Researcher: The target is the protein with UniProt accession F1RD40: FNISVQSGYEAISQELCVVTCLKDLTSVVDIKTSSRPAMIGSLTDGSTETFWESGDEDKNKTKSITISCVKGINASYVSVHVDNSRDIGNKVTSMIFLCGKAVEDLCRIKQIDLDSRHMGWVTSELPGGDHHVIKIELKGPENTLRVRQVKVLGWKEGESIKIAGQISASVAQQKNCEA

The starting nanobody, numbered sequentially along the chain, is: QVQLQESGGGLVQPGSSLRLSCAASGFTFDYFAMHWVRQAPGKGPEWVSSINGSGGNTNYATSVKGRFSISRDNPSKTLYLQMNSLRPEDSAVYYCAAERYWGSSLYPSEYDYRGQGTQVTVSS

Structure prediction before any mutation:
């Protein structure tokens, strides 16, 4: 197994999860979209052949995916799969990642810009600390956008050996997220 | 360097048609929504029409709806405006403009790039 280090284009690898004691938490977090909530299942079904497409509910509004973690769930990475080469009329060319304790309390972590031919995963490391909400704002030149998958990697409190490195990273990253 | 070059303007009589073109270079054309904006002497810029990155969705100001048609050809990096049934009140300098994110700008002055314009004059 190989660890992928290519930024913005690769899913969180299984080998990375084993080495860092991080787990795929996607099935235990709450995911909401700014529109077409009936399509949320396409984001978590493990297939890049299905998609969520934005709809009329967010016409003239920021299009977004919001991830909420219950107490004891600590997200370390979020990954988003888009395919601008197939989704020509629904391209996502920019993603803004935000996190905080609540939706009204979010601060921006980073912005990742994509070219119009991008195909693959876009991954953001999340700051450590006590954040419960992650929001991904999606932008592009199209009036509707498509996202094909979302994954969340992290750890649950009370699970196996997660020593110094996890705690240190969490404290350091929390100080970089100001609102 | 980004360039937007409009052409196809001129002096015409009321009821005539004109087709404007805008040649784009220096950026990835399909990465941007495109707009036509016009400005008459002594007035602020007025939005005319918009088209999304892929060309599948268009919008028009009420003053031009049914008379003007926006289109784009992404392989040739060219934006078009077909203007039919021209009226004296359509006289203006017409600019093409590029917007990186659909709907990010509320006013024509906020678009990311704008060309030099082409004059359209409609008079008897």
């Amino acid at each position: 197994f190989n660890i992928s280090v290519q930024s913005g284009y690769e899913a969180i690898s299984q080998e990375l999860c084993v080495v860092t004691c991080l787990k795929d938490l996607t099935s235990v977090v709450d995911i909401k979209t700014s529109s077409r909530p009936a399509m949320i299942g396409s984001l978590t079904d493990g297939s890049t052949e299905t998609f969520w497409e934005s709809g009329d509910e967010d016409k003239n509004k920021t299009k977004s995916i919001t991830i909420s973690c219950v107490k004891g769930i600590n997200a370390s990475y979020v990954s988003v799969h888009v395919d601008n080469s197939r989704d020509i009329g629904n391209k996502v060319t920019s993603m803004i990642f935000l996190c905080g304790k609540a939706v009204e309390d979010l601060c921006r972590i980073k912005q990742i810009d994509l070219d119009s031919r991008h195909m693959g995963w876009v991954t953001s490391e999340l700051p450590g600390g006590d954040h419960h909400v992650i929001k991904i704002e999606l932008k592009g030149p199209e009036n509707t956008l498509r996202v094909r998958q979302v994954k969340v990697l992290g750890w649950k409190e009370g699970e196996s050996i997660k020593i110094a490195g996890q705690i240190s990273a969490s404290v350091a990253q929390q100080k970089n997220c100001e609102a | 360097q980004v360039q937007l070059q409009e052409s196809g303007g001129g002096l015409v009589q009321p009821g005539s048609s004109l087709r404007l073109s805008c040649a784009a270079s220096g950026f990835t054309f399909d990465y941007f929504a495109m707009h036509w904006v016009r400005q008459a002497p002594g007035k602020g810029p007025e939005w005319v029409s918009s088209i999304n990155g892929s060309g599948g969705n268009t919008n028009y100001a009420t003053s031009v709806k049914g008379r003007f048609s926006i289109s784009r050809d992404n392989p040739s990096k060219t934006l078009y405006l077909q203007m039919n049934s021209l009226r004296p009140e359509d006289s203006a300098v017409y600019y093409c403009a590029a917007e990186r994110y659909w709907g990010s700008s509320l006013y024509p002055s906020e678009y990311d790039y704008r060309g030099q314009g082409t004059q359209v004059t409609v008079s008897s």

Modeller: All structures and binding outcomes here are computational predictions, and none has been measured.

Researcher: The first step is A to F at position 33, in the binder's CDR1 loop. How does it fare?

Modeller: It scores below the starting design, which remains the incumbent. Neither version has a reliable placement on the target, so contacts cannot explain the drop.

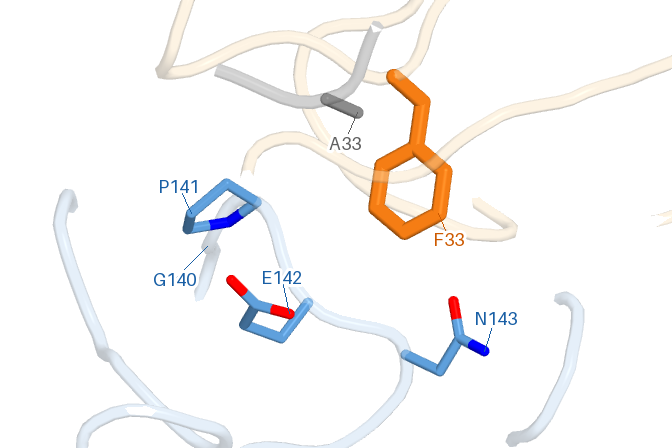
A to F at position 33, with the old side chain gray, the new one orange, and target G140, P141, E142 and N143 blue. Only one of the repeated predictions is pictured each time, with dashes for its possible hydrogen bonds; the text follows the consensus of the predictions, so the two can differ.

Researcher: And T to L at position 28, also in CDR1?

Modeller: That scores about level with the start, so T28 stays. With either the small polar side chain or the larger hydrophobic one, the binding mode is uncertain.

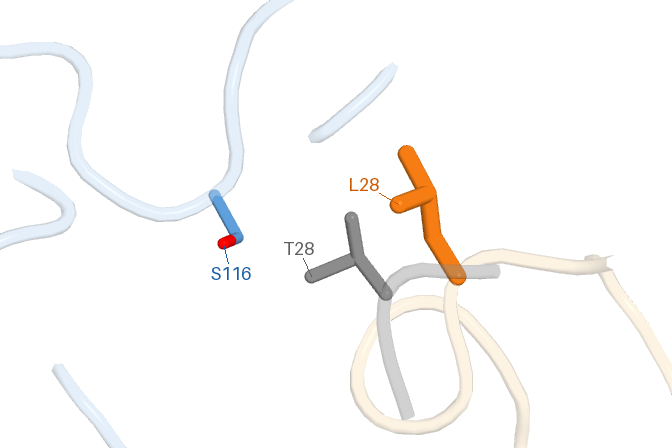
T to L at position 28, with target S116.

Researcher: What about S to E at position 104, in CDR3?

Modeller: It scores far above the start and becomes the incumbent. The nanobody now has a well-defined placement, with its E104 lying against target K139 and forming a salt bridge to it. Glutamate offers reach and a negative charge that serine lacks, which plausibly anchors the loop to this lysine on a target strand.

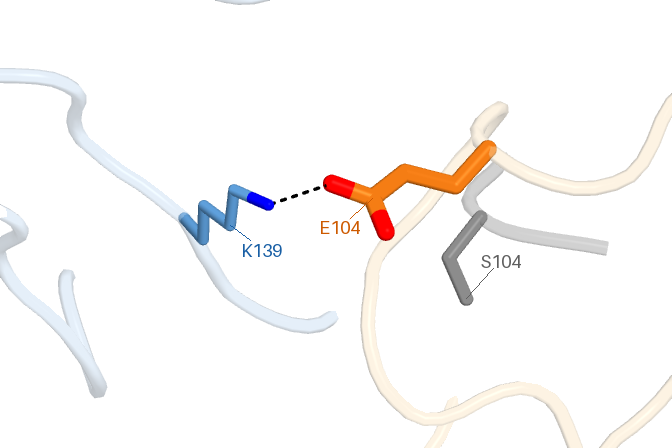
S to E at position 104, with target K139.

Researcher: Back in CDR1, what does Y to F at position 31 do?

Modeller: It roughly ties with the incumbent, and Y31 is retained. The tyrosine rests against target T93, D115 and S116 and hydrogen bonds to the backbone of L114 and S116. Phenylalanine, lacking the hydroxyl, keeps only the packing with D115 and S116, so those hydrogen bonds seem to add little overall.

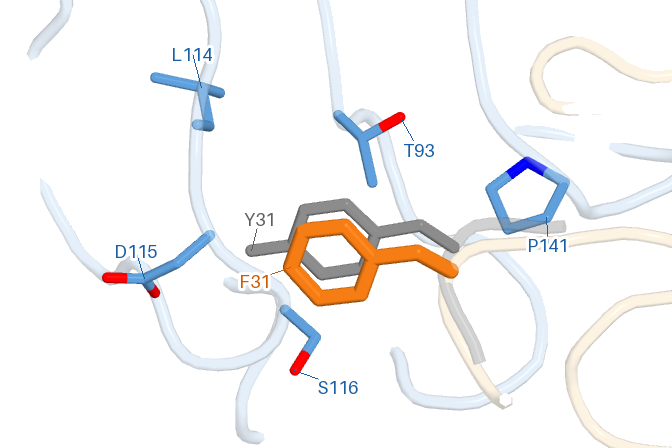
Y to F at position 31, with target T93, L114, D115 and S116.

Researcher: And Y to D at position 31?

Modeller: This mutation scores slightly below the incumbent and is dropped. Aspartate touches target S116 and gains a salt bridge with K91, but gives up tyrosine's other contacts. The cost of taking a charge out of water, or of placing it near target D115, may outweigh the new pairing.

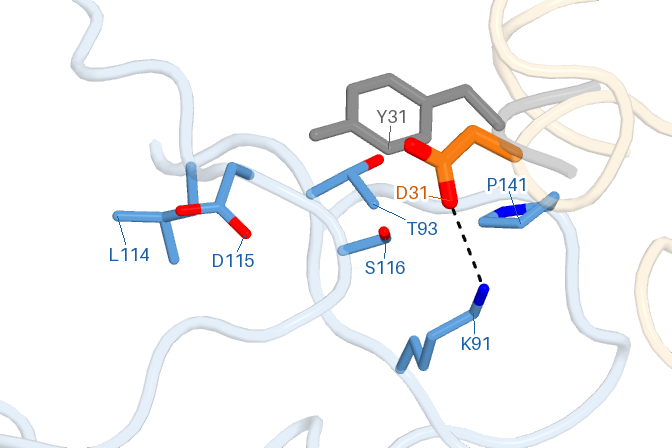
Y to D at position 31, with target K91, T93, D115 and S116.

Researcher: In CDR2, how does N to K at position 52 compare?

Modeller: It scores far below the incumbent, so N52 stays. That asparagine hydrogen bonds to target E142 and N143, and with lysine the nanobody can no longer be placed reliably. A positive charge might look suited to E142, but this spot probably needs the short amide's hydrogen-bonding geometry.

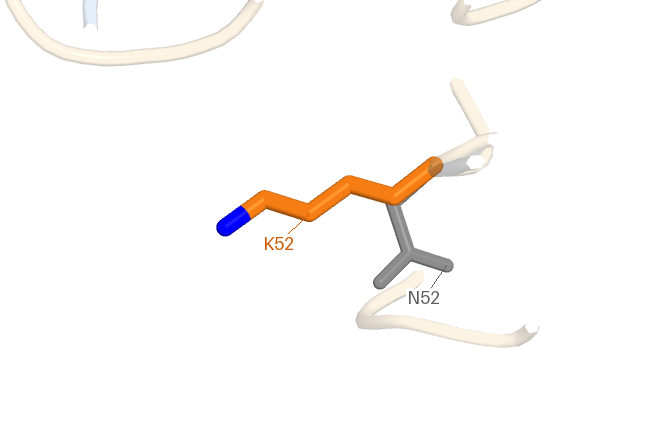
N to K at position 52, with the old binder laid onto the new pose and no target residue near enough to draw.

Researcher: What happens with Y to N at position 31?

Modeller: Asparagine scores above the incumbent and is carried forward with E104. It keeps only the packing against target S116, so the contacts do not explain the gain. One possibility is that a small, neutral, polar side chain sits comfortably by this loop without aspartate's charge.

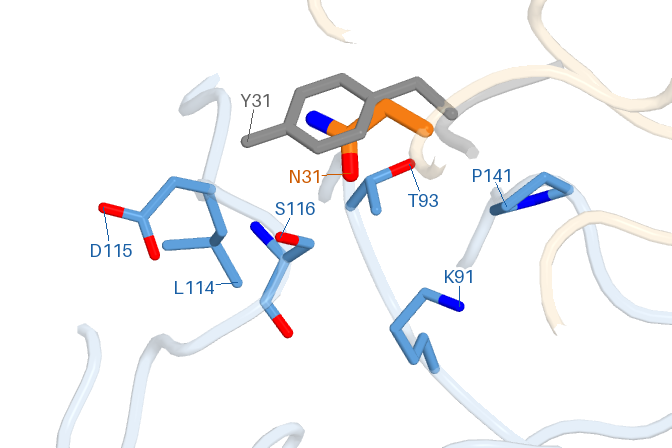
Y to N at position 31, with target K91, T93, D115 and S116.

Researcher: How about N to Q at position 57, in CDR2?

Modeller: The two score about the same, and the incumbent stands. Both amides lie against target N143, so the extra length adds no new partner. Elsewhere, binder Y101 loses a hydrogen bond to target Q111, at no evident cost.

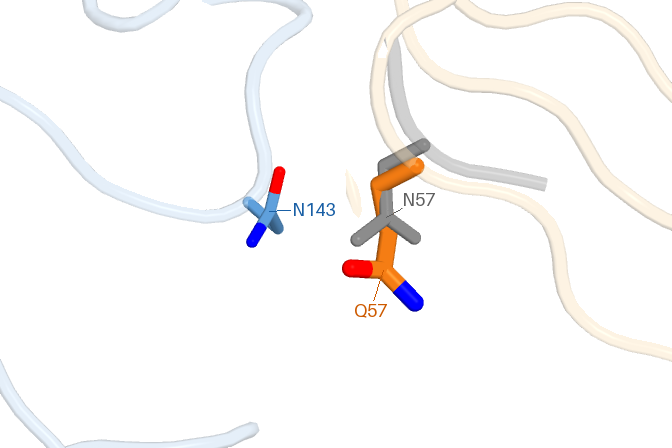
N to Q at position 57, with target N143.

Researcher: What comes of F to M at position 32, in CDR1?

Modeller: It scores on a par with the incumbent and is not kept. Either side chain only grazes target P141. A salt bridge appears between binder R100 and target D113, but brings no net benefit.

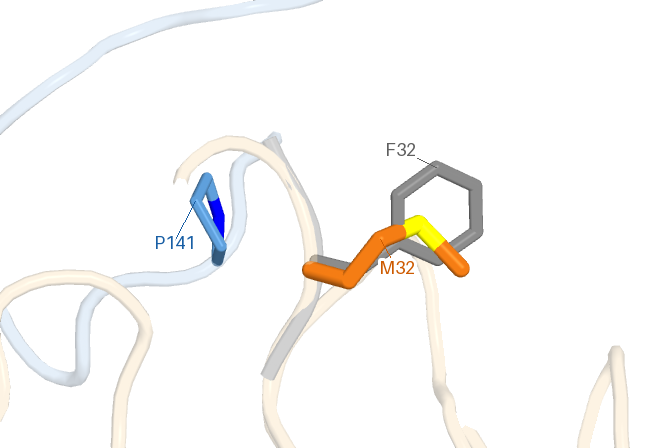
F to M at position 32, with target P141.

Researcher: And F to T at position 32?

Modeller: Threonine scores far below the incumbent, so F32 remains. The placement becomes uncertain, which losing a marginal contact with target P141 hardly explains. Since methionine is tolerated, a large hydrophobic side chain may support the shape of CDR1 in a way that short, branched threonine cannot.

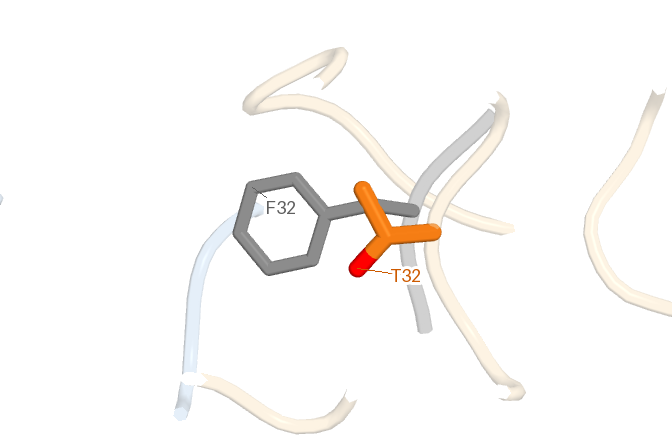
F to T at position 32, with the old binder overlaid on the new pose and no target residue within drawing range.

Researcher: Where does N to H at position 57 land?

Modeller: It scores above the incumbent and replaces it, with N31 and E104 retained. Histidine sits against target N143 just as asparagine does, and binder Y101 again loses its hydrogen bond to target Q111. The flat ring may fit against N143 better than either amide, though the contacts alone do not show why it gains.

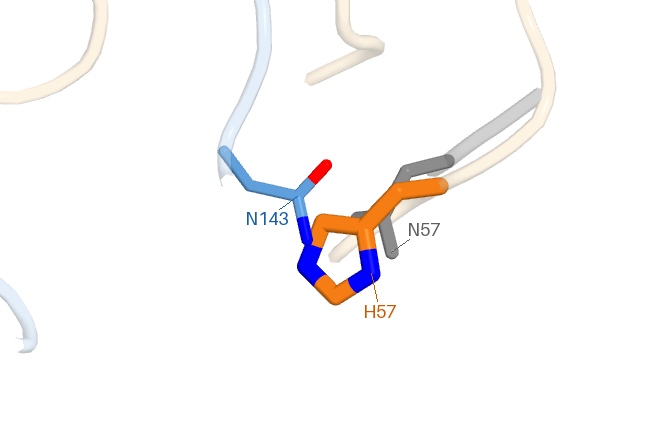
N to H at position 57, with target N143.

Researcher: What does A to Y at position 33 do in this background?

Modeller: This step scores far below the incumbent and is discarded. Binder A33 just brushes target P141, whereas the tyrosine variant has no dependable binding mode. The light contact may mark a tight space with no room for a ring.

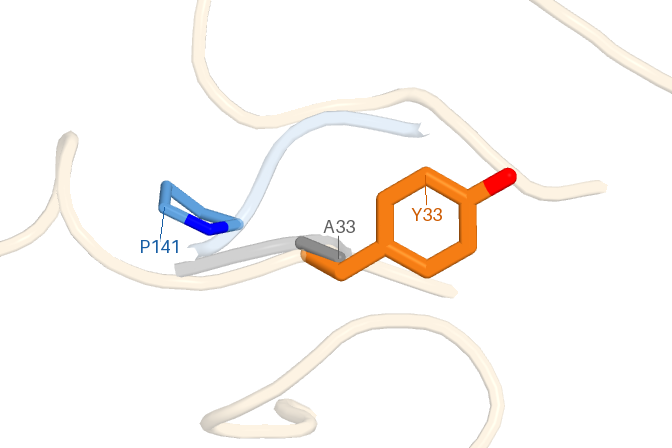
A to Y at position 33, with target P141.

Researcher: And A to W at position 33?

Modeller: Tryptophan also scores far below the incumbent, leaving alanine in place. The light touch on target P141 again gives way to an uncertain placement. All three aromatics tried here fall below alanine, which is consistent with crowding.

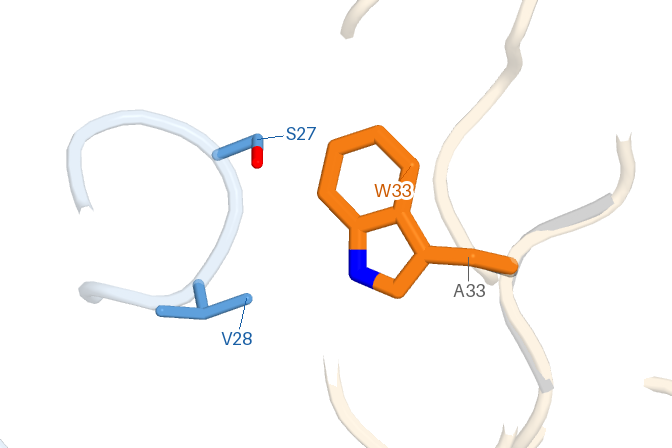
A to W at position 33, with the old binder laid onto the new pose and target S27 and V28 drawn.

Researcher: How does N to F at position 31 fare?

Modeller: It scores about even with the incumbent, so N31 stays. Phenylalanine adds packing against target T93 and D115 to the contact with S116, while binder D30 loses its backbone hydrogen bond to target K91. These changes may offset each other. Phenylalanine also ties with tyrosine in the earlier background, so asparagine's advantage may depend on context.

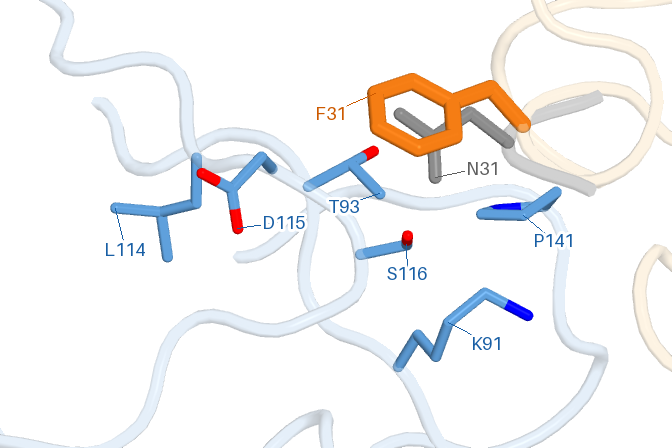
N to F at position 31, with target K91, T93, D115 and S116.

Researcher: Which design is best overall?

Modeller: The one combining S to E at position 104, Y to N at position 31 and N to H at position 57. It scores far above the start and has a confidently predicted interface. Its sequence is: QVQLQESGGGLVQPGSSLRLSCAASGFTFDNFAMHWVRQAPGKGPEWVSSINGSGGHTNYATSVKGRFSISRDNPSKTLYLQMNSLRPEDSAVYYCAAERYWGESLYPSEYDYRGQGTQVTVSS

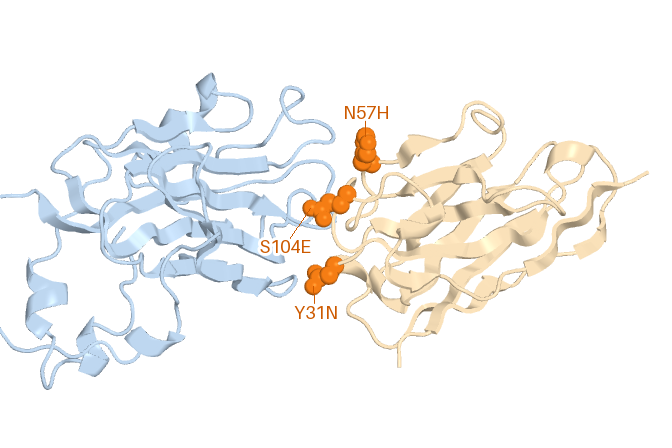
The final complex, with the target pale blue, the binder pale orange, and side chains that differ from the start as orange spheres.

Researcher: So what does this target want from a binder?

Modeller: The predictions favor a binder built around the target stretch from K139 to N143. Glutamate at binder position 104, paired with target K139, gives the largest gain. In CDR2, they favor a short amide at 52 to hydrogen bond with target E142 and N143, and histidine at 57 against N143. In CDR1, they favor small alanine at 33, a large hydrophobic residue at 32, and a neutral residue such as asparagine at the more tolerant position 31.

Other binder residues also carry the modelled interface, though no mutation tests them. G53 and W102 make backbone hydrogen bonds with target P141 and G140 respectively, S54 bonds to target E142, the D30 backbone bonds to target K91, and Y101 lies against target S94, K139 and G140.

The predictions argue against aromatics at 33, lysine at 52, threonine at 32 and, mildly, aspartate at 31. They also caution against choosing a mutation for its added contacts alone, since a new salt bridge or broader packing does not always score above the incumbent.